Target, an anti-sigma factor antagonist from Quadrisphaera (possibly a single domain of it): MRRPLDVDLHRNDENDEVEVLHLIGDLDLQSAPELRGWSSELLAEPADGGERATVVVVDLTDVPFVDSTGVGALLSVRREVRARGGELVLAGPSPELRHLLGSLGLPAVLRVYDTRDDAVAHLRQPDVSS

Starting antibody Fv: VH: QVQLVQSGAEVKKPGASVKVSCKASGYTFTDLLIHWVRQAPGQGLEYMGWINAKDGATNYAQKFQGRVTMTRDTSISTVYMEVRRLRSDDTAVYYCATLKFRSSVWGQGTLVTVSS VL: DIVMTQSPSSLSASVGDRVTITCRASQNIRSYLHWYQHEPGKAPKLLIYAASSLAGGVTSRFSGSGSGTDFTLTISTLQPEDFATYYCLQRVQLLSTFGGGTKVDIK

In silico complex, binder last:
Amino acid sequence: MRRPLDVDLHRNDENDEVEVLHLIGDLDLQSAPELRGWSSELLAEPADGGERATVVVVDLTDVPFVDSTGVGALLSVRREVRARGGELVLAGPSPELRHLLGSLGLPAVLRVYDTRDDAVAHLRQPDVSS
Amino acid sequence: QVQLVQSGAEVKKPGASVKVSCKASGYTFTDLLIHWVRQAPGQGLEYMGWINAKDGATNYAQKFQGRVTMTRDTSISTVYMEVRRLRSDDTAVYYCATLKFRSSVWGQGTLVTVSS
Amino acid sequence: DIVMTQSPSSLSASVGDRVTITCRASQNIRSYLHWYQHEPGKAPKLLIYAASSLAGGVTSRFSGSGSGTDFTLTISTLQPEDFATYYCLQRVQLLSTFGGGTKVDIK
């Protein structure tokens, strides 16, 4: 029997191209299918009349535990988002999760922000660091 | 647009099994998460569970654990819902649906009648 | 499973009446409460998502409010096509739960 993962879906204003997935609970072998199921429902509605890039912010503020299976699920969701021309970023990971991501070499490809608001603010700015 | 077309009505005896099909079109099948809901005569809607078409993952409401199995066949864009050890109180219209955040699409319903 | 309790289970009303239906969740579901309309012989139709947002093509006579555990669906001016059964559905978890339904009958 799978342990449910509560998800708080929040889209910024309908004019924004940013979707927020606020996860609540552990992200592990038992809950990874729930994350994948929610991403399917979030990503299945293309913008009316054309292609629209969507940035998905996964808010981990209320996720006390993530293991390697959970990280794999996040990367799988990221692959689906990128297949649609979008991007997936993380917000609010625990210190333990930051260490896990670092040990897996993932910060090179998976942007992490302190809060969802930081992520949204950064995504609205031109890139000036290149 | 997603369209969901279900198999036809079934009449069964207690103790038998029934397998209802739900064929999806108008969208990439492997991106769908399909929910199953039933309604017995004179009763409300009852949620049964879901299947993710991409990987076949399932979850069932507690009442249906052990009696319901959901599967899919990606080659024909179809999910199946099977109820085993049927009882007369399993008589209902069974729906498959997509329950997206801002929209829903429902199959036409499949009447399953269980009579002794 | 999260239990959803609707009230009343049925009501009688006239065209033009204001109708209010409530739904209570057994635990905090934030705003992830949806309202469905079910007319006999038809598939259920989504009316309200996320407690208060109208689904596409739904008339503004319908409105929803609430958060946490207590939610309300309001029909401001009942029309003939609104006589149906209404269900709340929690979607805070992918494994969803319907309320028991509220049948709105002609008085």

The site centered on the target's helical stretch from P33 to A44, which offered the aromatic W38, the side-chain-free G37 and the acidic E41. The light chain also reached the target's P4 to L9 segment, while the heavy chain reached E80 and R84 on another helix. Numbering is sequential along each chain. All structures and binding changes here came from a computational model, and none was observed experimentally.

## Step 1: light-chain L94R

Light-chain L94R was predicted to weaken binding severely. The leucine, in CDR-L3, had lain against target E34, G37 and W38, whereas the arginine variant had no reliable docked structure. A long, charged side chain probably suited this glycine and tryptophan surface poorly, despite the acids nearby.

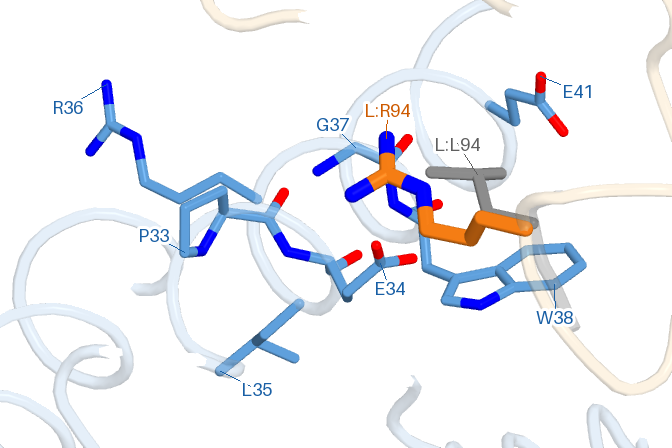
Light-chain L94R overlaid on the starting pose near target E34, G37 and W38, with the old side chain gray, the new one orange and target residues blue. In every panel, a dashed line is a polar contact in that particular model; some don't hold up in repeat predictions, and the text doesn't count them.

## Step 2: light-chain Q93S

Light-chain Q93S was predicted to be deleterious. The glutamine had rested on target P4 and hydrogen-bonded to D6, but serine only grazed L5 and W38, presumably lacking the reach. Heavy-chain R102 also traded its contact with target R11 for a salt bridge to E19, and heavy-chain Y27 lost its packing on target A44.

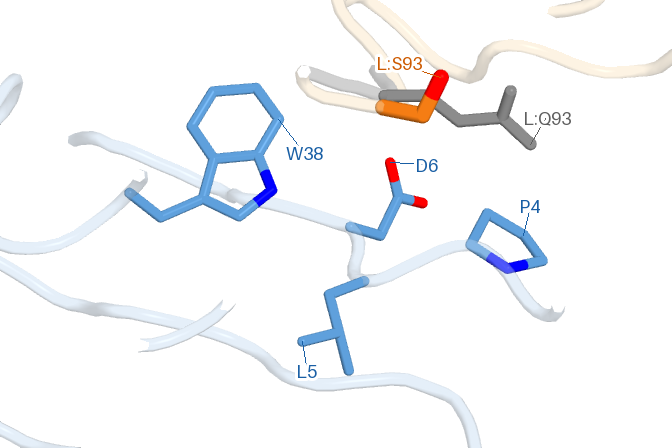
Light-chain Q93S with target P4, L5, D6 and W38.

## Step 3: light-chain L94P

Light-chain L94P was predicted to destabilize the complex greatly, and no dependable pose emerged. Proline is nonpolar, but its ring likely could not cover target G37 and W38 as leucine had, and it may have distorted the loop.

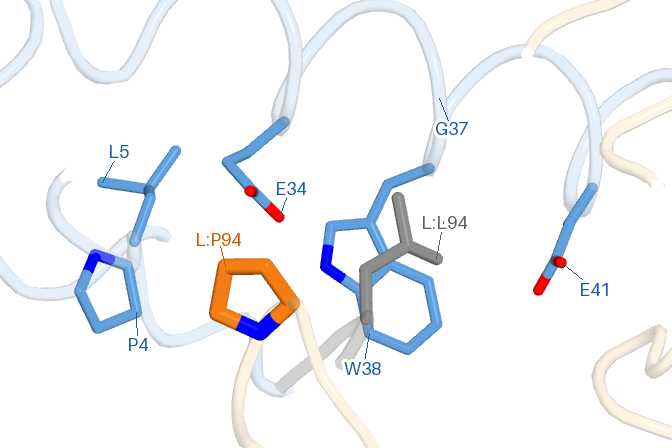
Light-chain L94P overlaid on the starting pose near target E34, G37 and W38.

## Step 4: light-chain R91L

With light-chain R91L, the antibody was predicted to bind far more weakly. This CDR-L3 arginine had both packed against target W38 and formed a salt bridge with E41. The variant could not be placed with confidence, suggesting that hydrophobic bulk was no substitute for the charge pair.

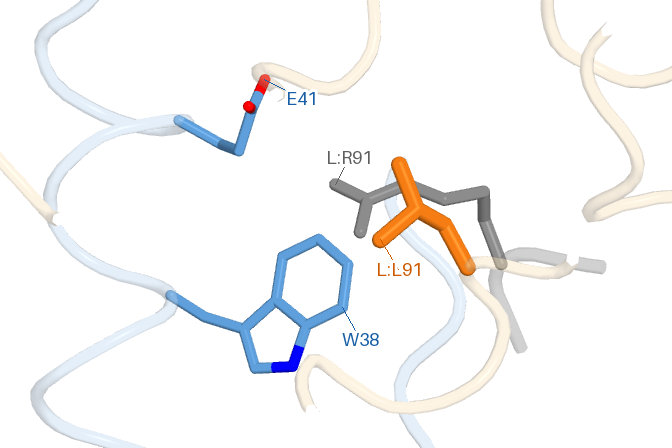
Light-chain R91L with target W38 and E41.

## Step 5: light-chain R91N

Light-chain R91N was predicted to be strongly deleterious as well, again leaving the pose uncertain. Asparagine can donate hydrogen bonds, but it is short and uncharged. Together, the two replacements implied that target W38 and E41 called for arginine's length and positive charge.

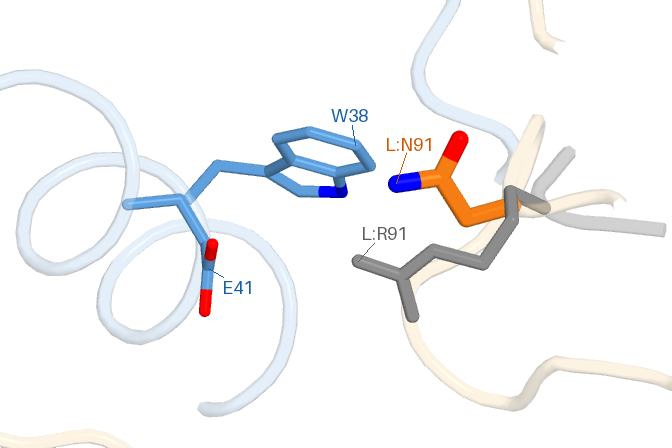
Light-chain R91N with target W38 and E41.

## Step 6: heavy-chain K100G

Heavy-chain K100G was predicted to strengthen binding. The CDR-H3 lysine had hydrogen-bonded to the backbone of target A44, while glycine merely brushed E45. However, neighboring heavy-chain F101, already against target L9, gained packing on W38, E41 and L42. The extra room or backbone freedom probably let that ring settle against the helix, outweighing the lost bond. This variant became the working design.

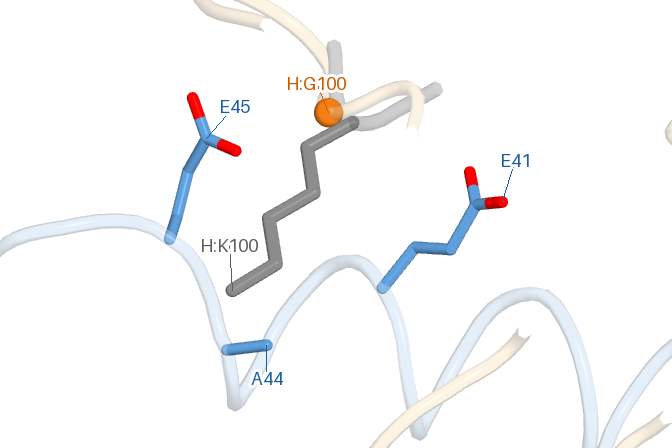
Heavy-chain K100G with target E41, A44 and E45.

## Step 7: heavy-chain L33A

Heavy-chain L33A was predicted to weaken binding sharply relative to the new working design. The CDR-H1 leucine had covered target G37 and E41, and with alanine there was no trustworthy pose. Glycine leaves a shallow hollow on a helix, which a lone methyl group was probably too small to fill.

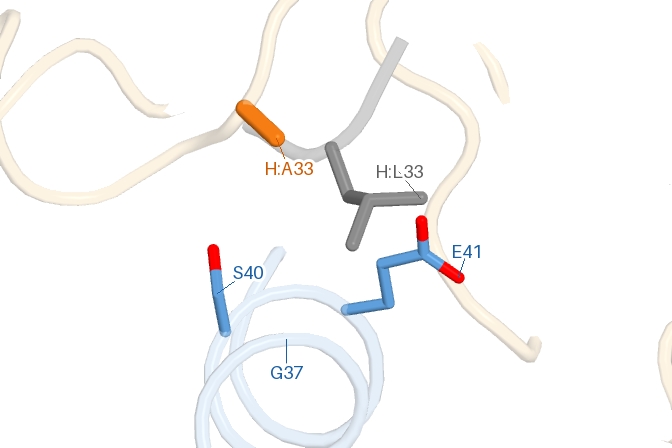
Heavy-chain L33A with target G37, S40 and E41.

## Step 8: light-chain L94M

Light-chain L94M was predicted to be neutral. Methionine preserved leucine's contacts with target G37 and W38 and added E41, while heavy-chain W50 picked up target P33. A flexible hydrophobic side chain of similar size apparently did the same job, and the working design kept leucine.

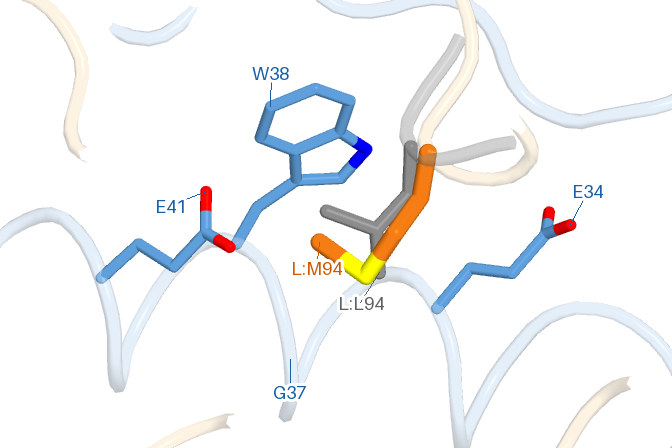
Light-chain L94M with target E34, G37, W38 and E41.

## Step 9: heavy-chain F101H

Heavy-chain F101H left predicted binding about unchanged. Histidine retained the contact with target L9 and the backbone hydrogen bond to E45, but gave up W38, E41 and L42. Heavy-chain R102 also lost its salt bridge to target E19.

New links may have compensated: heavy-chain S103 bonded to target E45, light-chain R30 paired with target D8, and light-chain Y32 bonded to the target L9 backbone. Phenylalanine stayed, though its wider packing did not appear essential.

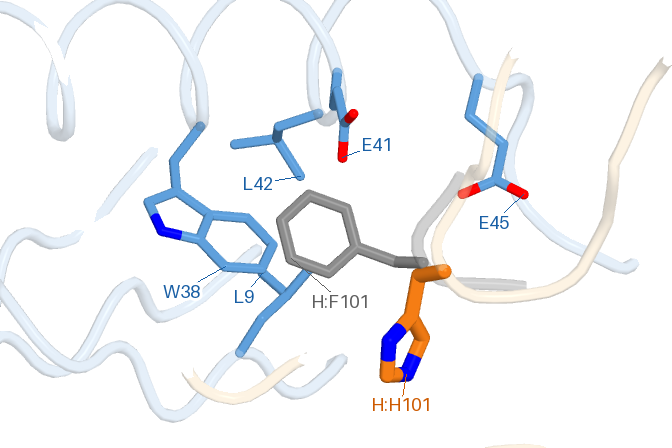
Heavy-chain F101H with target L9, W38, E41, L42 and E45.

## Step 10: light-chain L94I

Light-chain L94I was predicted to destabilize the complex. Isoleucine still met target G37 and W38 and added E34, and light-chain Y32 gained contacts with target L9, so the contacts did not explain the loss. Branching next to the backbone may have fitted less comfortably than the shapes of leucine and methionine.

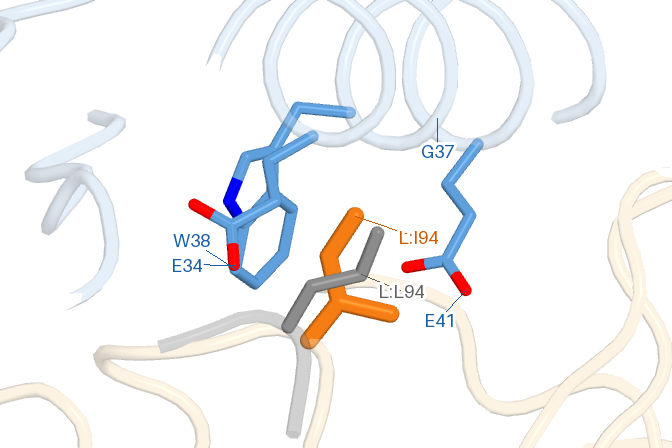
Light-chain L94I with target E34, G37, W38 and E41.

## Step 11: heavy-chain K54G

Heavy-chain K54G was predicted to have little effect on binding. The CDR-H2 lysine had packed against target E80 and formed a salt bridge with it, whereas glycine made no lasting contact. Salt bridges at an interface's edge often contribute little because water competes for both charges. New contacts from heavy-chain W50 to target P33 and light-chain Y32 to target L9 may also have offset the loss. The mutation was not kept.

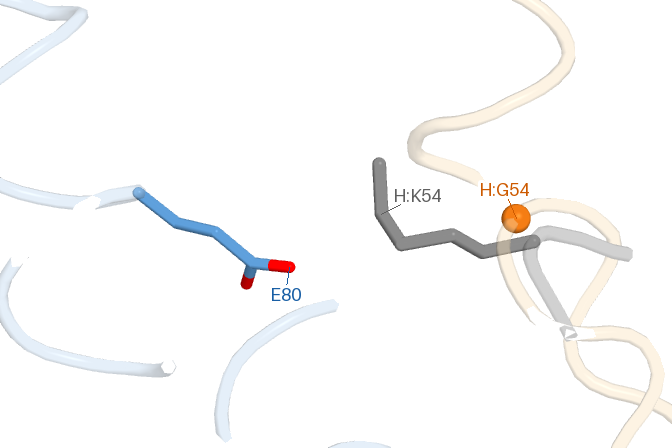
Heavy-chain K54G with target E80.

## Step 12: heavy-chain D55E

The heavy-chain D55E variant was predicted to bind more weakly. In the working design, this CDR-H2 aspartate hardly reached target R36, while glutamate packed against it and formed a salt bridge. Heavy-chain K54 lost its packing on target E80, but that was a doubtful explanation given how well K54G was tolerated. The contacts left the decline unexplained.

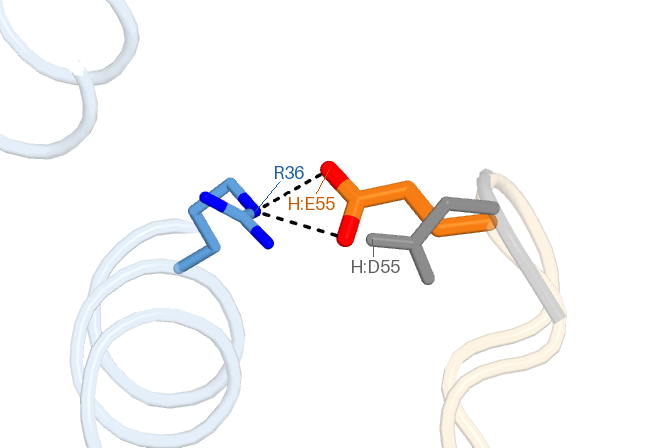
Heavy-chain D55E with target R36.

## Step 13: light-chain L94A

Light-chain L94A was predicted to be highly deleterious. Leucine's packing on target G37 and W38 gave way to an uncertain pose. Nonpolar character alone seemed insufficient here without the size to cover that patch.

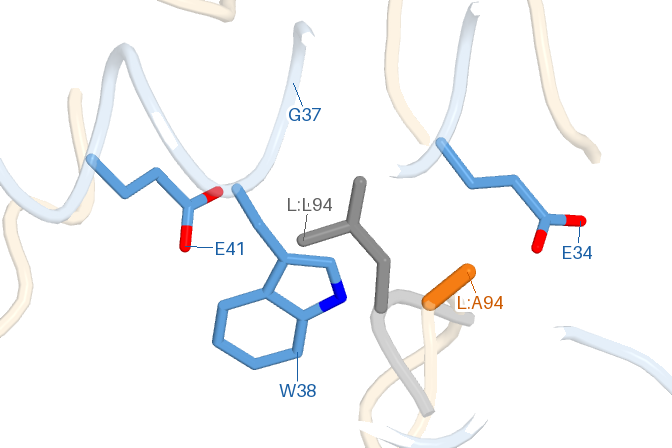
Light-chain L94A with target E34, G37, W38 and E41.

## Step 14: light-chain R91N

Light-chain R91N, now combined with heavy-chain K100G, was again predicted to weaken binding drastically. No credible pose was found, so the altered heavy-chain loop apparently could not make up for arginine's hold on target W38 and E41.

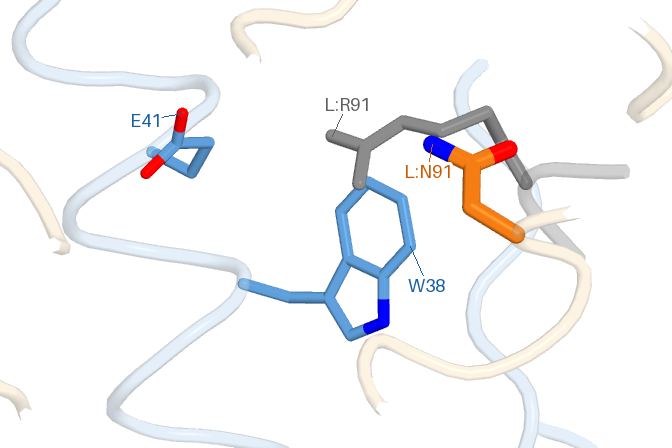
Light-chain R91N with target W38 and E41.

## Step 15: light-chain Y32Q

Light-chain Y32Q was predicted to stabilize the complex. In the working design, this CDR-L1 tyrosine only skimmed target V7 and D8. Glutamine packed against D8 and hydrogen-bonded to both it and the L9 backbone. Elsewhere, heavy-chain W50 gained target P33 and light-chain L94 regained target E34, while heavy-chain F101 lost target E41.

Tyrosine had made similar bonds in the starting design, so the slimmer, more flexible amide may simply have reached the strand more easily alongside heavy-chain K100G. The mutation was carried forward.

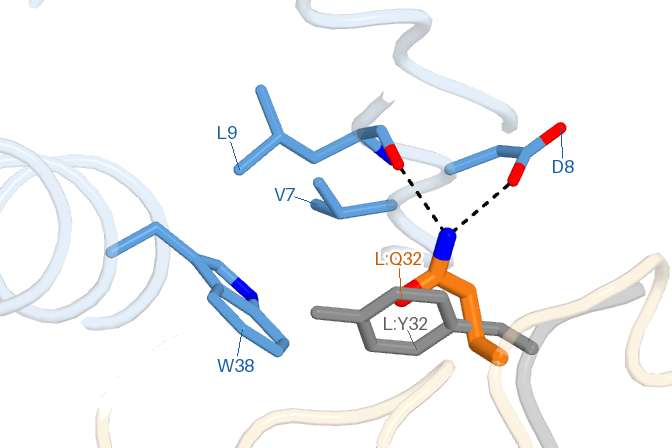
Light-chain Y32Q with target V7, D8, L9 and W38.

## The resulting design

The best design combined heavy-chain K100G and light-chain Y32Q. It was predicted to bind far more tightly than the starting antibody, with a confidently modelled interface.

Final sequence: VH: QVQLVQSGAEVKKPGASVKVSCKASGYTFTDLLIHWVRQAPGQGLEYMGWINAKDGATNYAQKFQGRVTMTRDTSISTVYMEVRRLRSDDTAVYYCATLGFRSSVWGQGTLVTVSS VL: DIVMTQSPSSLSASVGDRVTITCRASQNIRSQLHWYQHEPGKAPKLLIYAASSLAGGVTSRFSGSGSGTDFTLTISTLQPEDFATYYCLQRVQLLSTFGGGTKVDIK

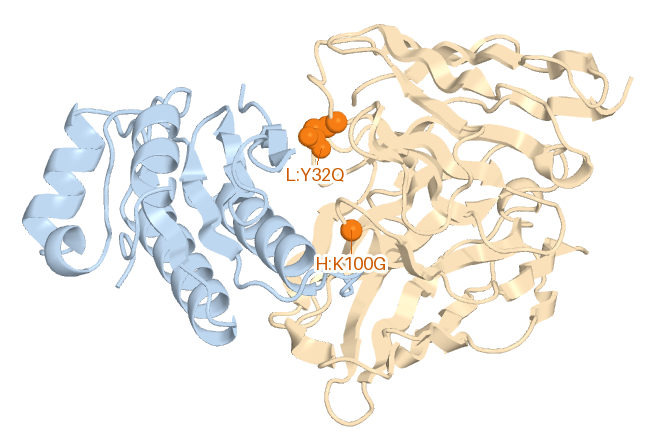
The final complex, with the target pale blue, the antibody pale orange and the mutated side chains as orange spheres.

## What this target wants

On the target's G37, W38 and E41 patch, the predictions favored arginine at light-chain 91, leucine at heavy-chain 33, and leucine or methionine at light-chain 94. Along the target's P4 to L9 segment, they favored glutamines at light-chain 32 and 93, long enough to hydrogen-bond to target D8, L9 and D6. Glycine was preferred at heavy-chain 100, beside either phenylalanine or histidine at 101.

The predictions argued against shortening heavy-chain L33 or light-chain Q93, neutralizing light-chain R91, or putting arginine, proline, alanine or isoleucine at light-chain 94. Outlying charge pairs offered less: the bridge to target E80 was dispensable, and reaching target R36 with glutamate at heavy-chain 55 came with weaker predicted binding.